User: An arginine sits beside a run of leucines on one helix of this target, a polyketide cyclase/dehydrase. How does the starting minibinder meet it?
Target: MILEESTEVEASPREVYHFFETMAENYERWHPDHIEFRWVDADGLVSGGEAYFEERIAGKLQRKTVRFTNVDPDRYIEFKPTPRLVGLLMPHISFTIDPRPTGCELTQRIEVRTGPIGARLNRREFDAVREHMREEGENLRRILETE
Starting binder: FLAEVLRALWQALLGGSYRELLAEDPDEEDEEILAAVDEEEELSEEEQERKDMAIILRMFEQVYKKMAKRKGVKITPALIKKDKAIAYEYFFGN

Here is the predicted structure of the unmutated complex.
Amino acid sequence: MILEESTEVEASPREVYHFFETMAENYERWHPDHIEFRWVDADGLVSGGEAYFEERIAGKLQRKTVRFTNVDPDRYIEFKPTPRLVGLLMPHISFTIDPRPTGCELTQRIEVRTGPIGARLNRREFDAVREHMREEGENLRRILETE
Amino acid sequence: FLAEVLRALWQALLGGSYRELLAEDPDEEDEEILAAVDEEEELSEEEQERKDMAIILRMFEQVYKKMAKRKGVKITPALIKKDKAIAYEYFFGN
């Protein structure tokens, strides 16, 4: 299953990427349900680096450590949860920044491994995650376009 | 009942709280499951995936038994086997 939301932003790819580079300062601003973000190591947003984040989605607490598996500055950030079982169920998470004439398009993409029964029984949860991702995109757009 | 167990485990896995879920009324199997999660072996990607799927099903059985005990739901080995097969389809079915 793929959860994907795109947002057009009147800001440069560099400005959007920098928002993620400074996520320790931006995480709570990005969404009202974001609770805490930390870089696990000193190198920050780099391939092989790790981060911890905590948020609430549809009233449920989410705590994750992730490892960045592929980072292309100003263009692409890919990561997955570091616990093996969580990474099995969420093998690929990415942010893609595509240049546009007026700025860029940010695409947030989450791959979730589930069977057809799980997909059907958790439809409401997946819809809540999509809404959360849409709100994240809109808030990022608002911040970058007004600040 | 079964849907409740599946959702509880699903959410604990994706939310990163499955260790806390197993820590409720723990036994030797819970400790073996957590040890297996932390085990490092030289496995192919396919072999590691199969092992991790089996670990998730072992977690399912533990959560299933604990929730049944807490809620007073009567269960049998045959029912556990049947519902574990359903859990496989829930997580990993086509």

Model: All structures and outcomes here are computed, and none has been checked by experiment. That arginine, target R84, pairs with binder D52 and hydrogen-bonds to the binder's backbone at 36, 37 and 39. Binder helices 1, 4 and 5 cover target L85, L88 and L89. Each round mutates the parent, the best binder so far.

User: Is V37A a tighter or looser binder?

Model: Tighter, by prediction, and it becomes the parent. In helix 3, alanine keeps valine's backbone bond to target R84 and contact with L85. Its smaller, helix-friendly side chain may simply fit more easily.

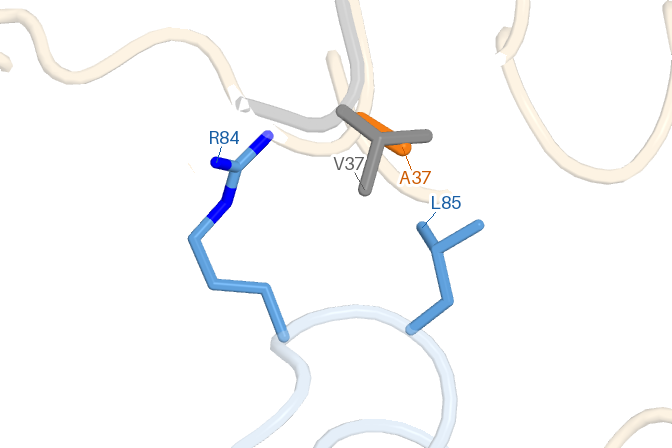
V37A beside target R84 and L85, with the old side chain gray, the new one orange and target residues blue. Here and below, any dashes link polar atoms that lie close in one sampled model; some don't hold up in repeat predictions, and the text doesn't count them.

User: Is G15R/F92Y a stronger binder?

Model: No, it is predicted to be far weaker. Arginine in helix 1 loses glycine's backbone bond to target R63 and brings positive charge near target K60. Tyrosine in helix 5 loses phenylalanine's contact with target L88. Either could hurt.

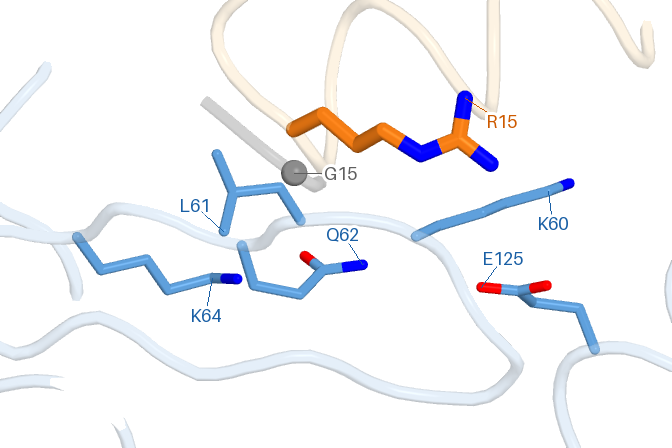
G15R near target K60, Q62 and K64.

User: What is the verdict on A37S/N94V?

Model: Neutral; predicted binding is flat, so the parent stays. Serine, also small, keeps alanine's contacts, and the terminal residue 94 only grazes target P116 either way.

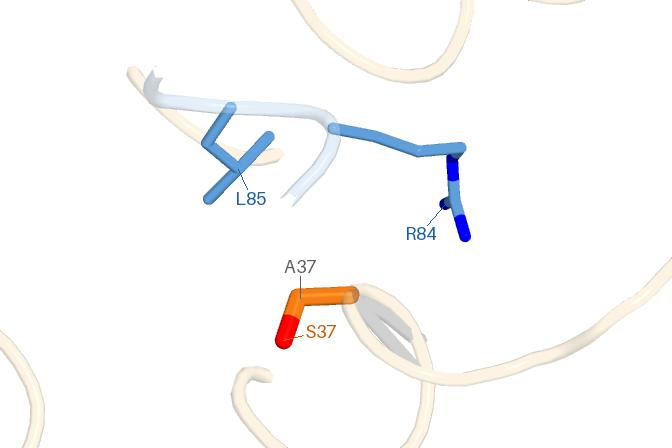
A37S beside target R84 and L85.

User: Is D52Y/E89F stronger or weaker than the parent?

Model: Much weaker, as modelled. Tyrosine in helix 4 still touches target R84 and L85 but cannot form aspartate's salt bridge, and binder A36 and A37 lose their backbone bonds to R84. Binder 89 stays peripheral, so I suspect the lost charge.

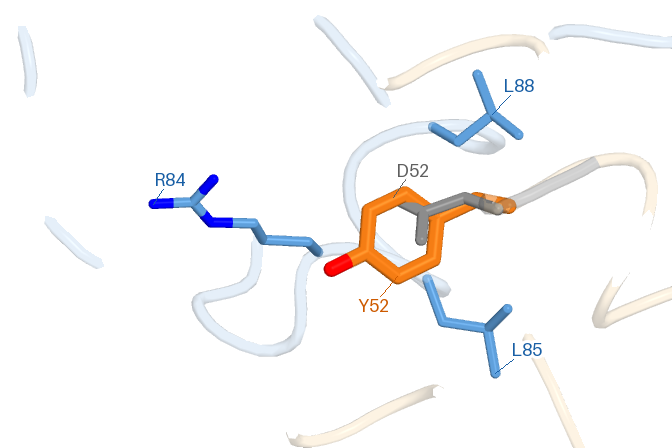
D52Y with target R84, L85 and L88.

User: Does R7H/M59Y/N94H hold on more tightly?

Model: Seemingly not; its predicted grip loosens sharply. H7 trades a hydrogen bond to target L121's backbone for one to E125, Y59 loses methionine's contact with target L85, and H94 remains marginal. Uncovering that leucine may contribute.

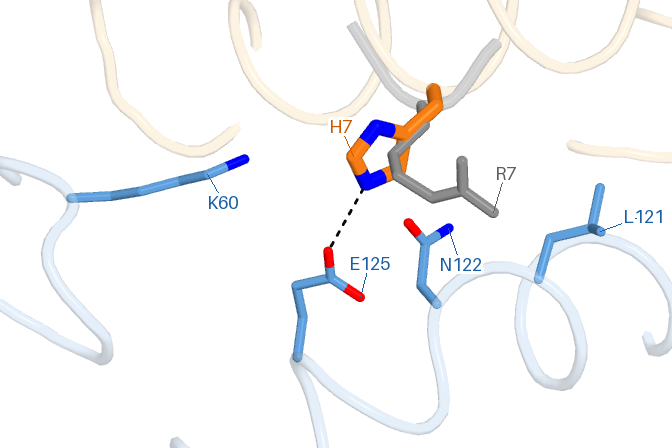
R7H near target L121, N122 and E125.

User: Where does I55Y land relative to the parent?

Model: Below it, in the predictions. Both side chains reach from helix 4 to target L85, so the contacts don't explain the drop. A bulky, polar-tipped ring may fit less well than isoleucine.

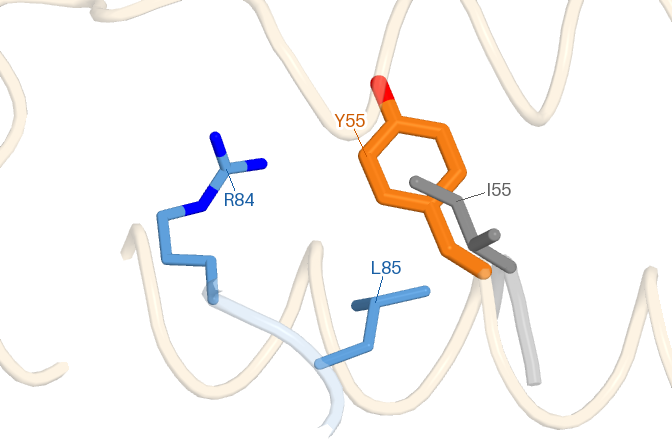
I55Y beside target R84 and L85.

User: Is W10R/M53K tighter or looser?

Model: It is predicted to be tighter, and becomes the parent. In helix 1, tryptophan's contacts with target V112, T114, N122 and F126 give way to an arginine hydrogen bond to T114, while binder F92 gains target L89. K53 sits near target R113, normally an unwelcome pairing of charges. The contacts don't clearly explain the gain, and neither mutation is tested alone.

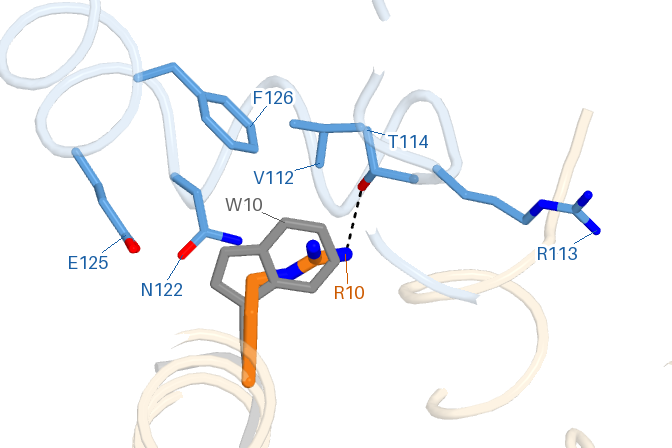
W10R among target V112, T114, N122 and F126.

User: Is R10Q/Q11E/A37K a stronger binder?

Model: No, its computed binding is far weaker. Q10 hydrogen-bonds to target T114 and N122, E11 gains a salt bridge to target K60, and K37 keeps alanine's contacts. Binder F92 does lose target L89, but the cause is unclear; added polar contacts guarantee nothing.

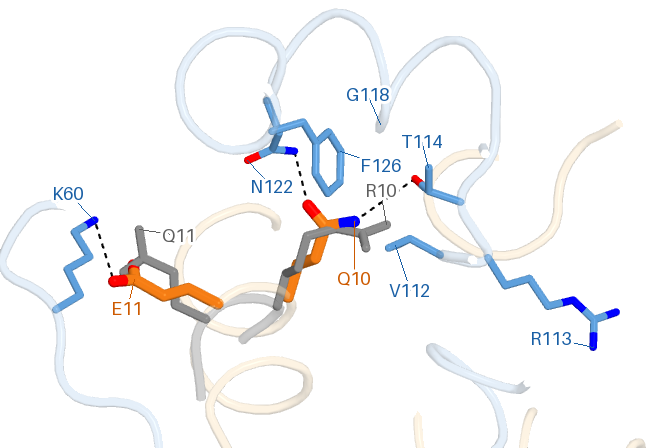
R10Q and Q11E with target K60, T114 and N122.

User: How would you judge G15K/F91W/F92L?

Model: Unfavorable; predicted binding falls steeply. Lysine, like arginine earlier, loses the backbone bond to target R63 and approaches K60. W91 only brushes target L89, and L92 lets go of target L88, L89 and R113. Both charge repulsion and poorer leucine coverage are plausible causes.

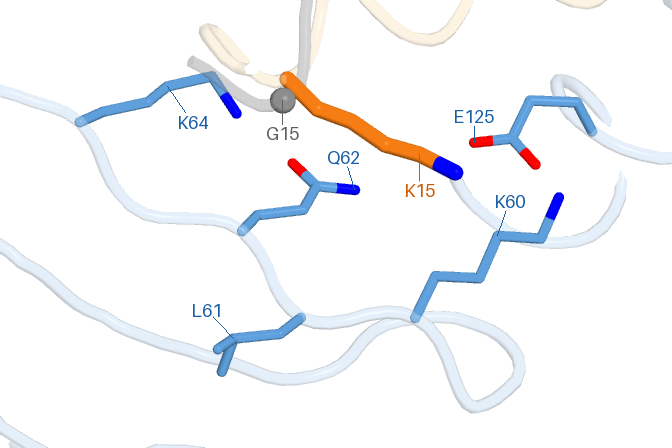
G15K near target K60, Q62 and K64.

User: Is K74P stronger or weaker?

Model: Neither; it is predicted to be about on par and is not kept. This loop position makes no lasting target contact as lysine or proline.

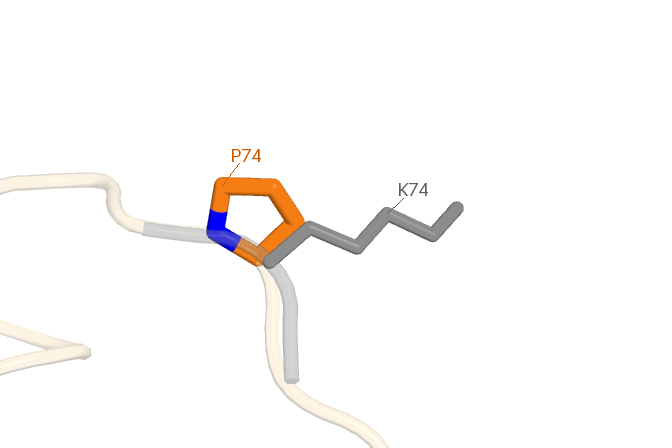
K74P, with no target residue close enough to draw.

User: Does Q11V/D52H/E89D grip more tightly?

Model: Seemingly not; the modelled hold is far looser. H52 loses the salt bridge to target R84, and the backbone bonds from binder 36, 37 and 39 go too. Binder 11 and 89 hardly touch the target before or after, again pointing toward 52.

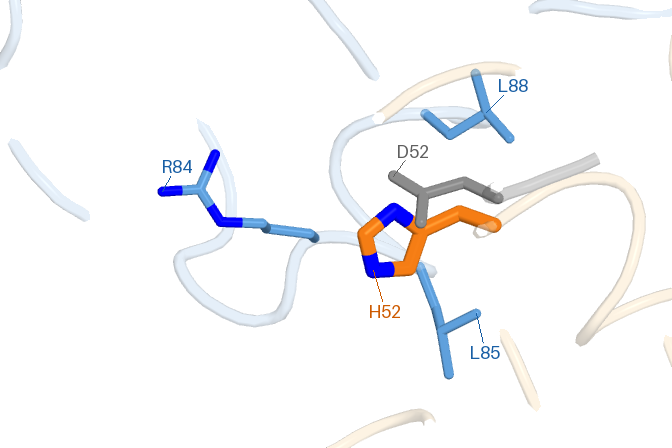
D52H with target R84, L85 and L88.

User: Where does R10F/L14Q/D52T land?

Model: Far below the parent, by prediction. F10 recovers tryptophan's old contacts but lacks arginine's bond to target T114. Polar Q14 loses leucine's contact with target L89, which binder I56 and F92 also release, and T52 drops the R84 salt bridge. The blame cannot be separated.

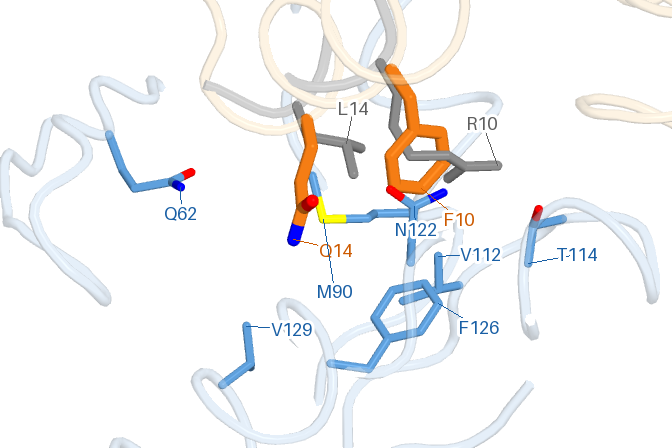
R10F and L14Q with target M90, V112, T114 and F126.

User: Is D38E/A85K tighter or looser?

Model: Neither; expected affinity roughly matches the parent, which stays. Binder 38 remains acidic and only skims target R84, while binder 85 stays off the interface.

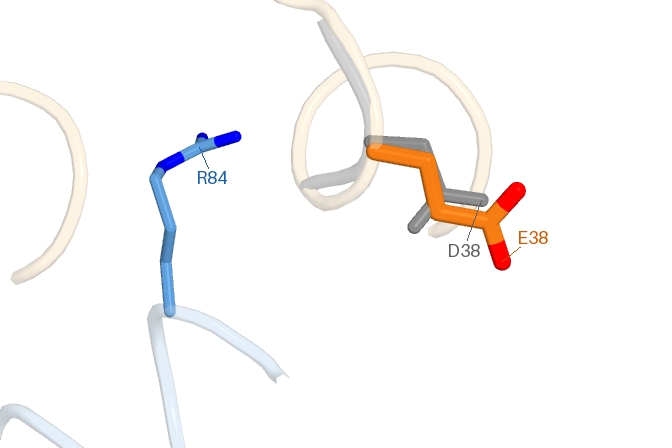
D38E near target R84.

User: Is E49I/D52Q/F91W a stronger binder?

Model: No, it is predicted to be much weaker. Helix 4 loses its salt bridges, from 49 to target R113 and from 52 to target R84, and binder 36 and 37 lose their backbone bonds. W91 swaps contact with target L89 for a backbone bond to G115. Neutral side chains probably serve these arginines poorly.

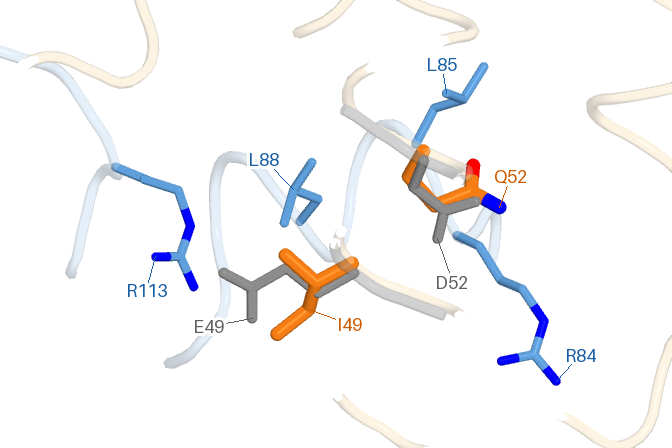
D52Q and E49I with target R84, L88 and R113.

User: What is the verdict on A37V/E49Q/D52F?

Model: Unfavorable; computed binding drops a long way. Q49 and F52 still touch the target's leucines, but the same salt bridges vanish, along with helix 3's backbone bonds to target R84. The restored V37 scarcely reaches target L85. Glutamine has glutamate's shape, which suggests charge matters at 49.

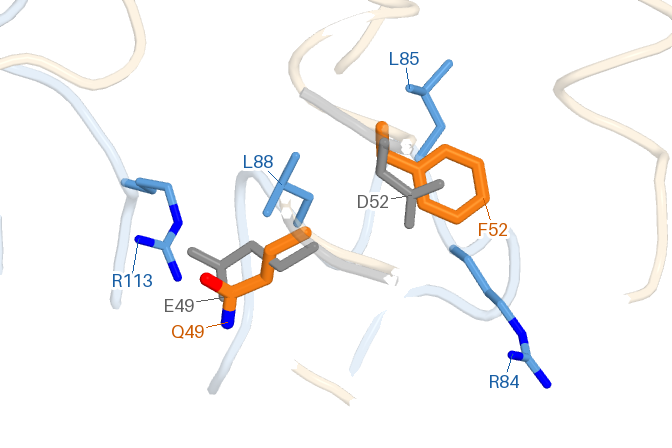
D52F and E49Q with target R84, L88 and R113.

User: Is I56F stronger or weaker?

Model: Weaker, as predicted. Phenylalanine keeps target L89 but shifts from L85 to L88, and binder D52 also loses L85. The larger ring may nudge helix 4 out of place.

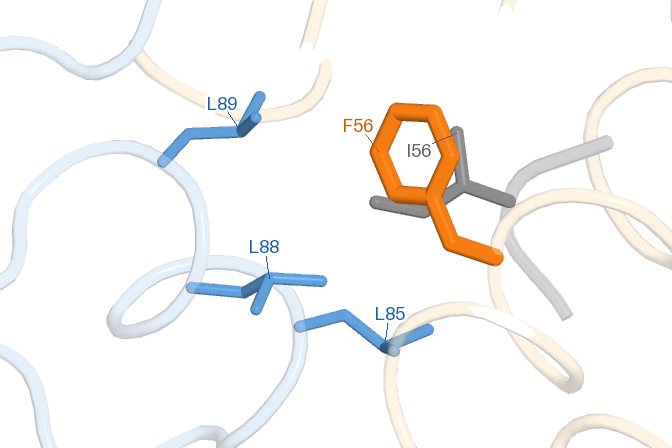
I56F with target L85, L88 and L89.

User: Does F1M/R50E/Y90H hold on more tightly?

Model: Seemingly yes, by prediction, and it becomes the parent. Binder 1 and 50 make no steady target contact. In helix 5, H90 keeps tyrosine's backbone bonds to target T114 and G115 and contacts with G118 and L121, but loses the bond to N122. Binder A3, L6 and R7 now rest against target L121. The smaller ring may make room for them, though no mutation is isolated.

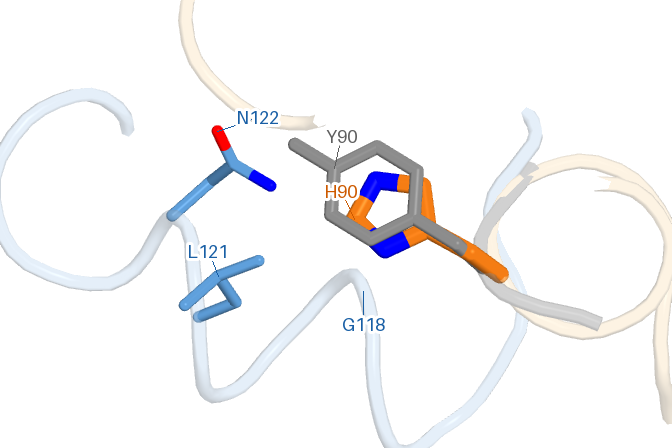
Y90H with target G118, L121 and N122.

User: Which design is best overall?

Model: That last one, carrying F1M/W10R/V37A/R50E/M53K/Y90H. It is predicted to bind far better than the start, with a confidently modelled interface.
Final binder: MLAEVLRALRQALLGGSYRELLAEDPDEEDEEILAAADEEEELSEEEQEEKDKAIILRMFEQVYKKMAKRKGVKITPALIKKDKAIAYEHFFGN

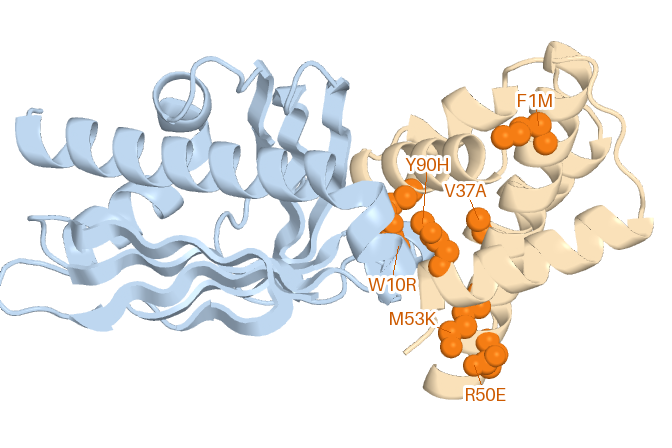
The final complex, with the target pale blue, the binder pale orange and side chains differing from the start as orange spheres.

User: What does this target want from a binder?

Model: The predictions favor acids facing its arginines: binder D52 for target R84 and, less certainly, E49 for target R113. Every replacement of D52 fares much worse, though always alongside other mutations. Alanine or serine suits 37, whose backbone also holds R84.

They favor hydrophobic cover for target L85, L88 and L89, supplied by binder L13, L14, I55, I56, M59, F91 and F92. Glycine at 15 preserves the backbone bond to target R63. Binder R10 and H90 engage the loop around target T114, though both arrive with other mutations.

They argue against aromatic rings at 55 and 56 and, from combined mutations only, against neutralizing 52, placing positive charge at 15, or replacing F91 and F92.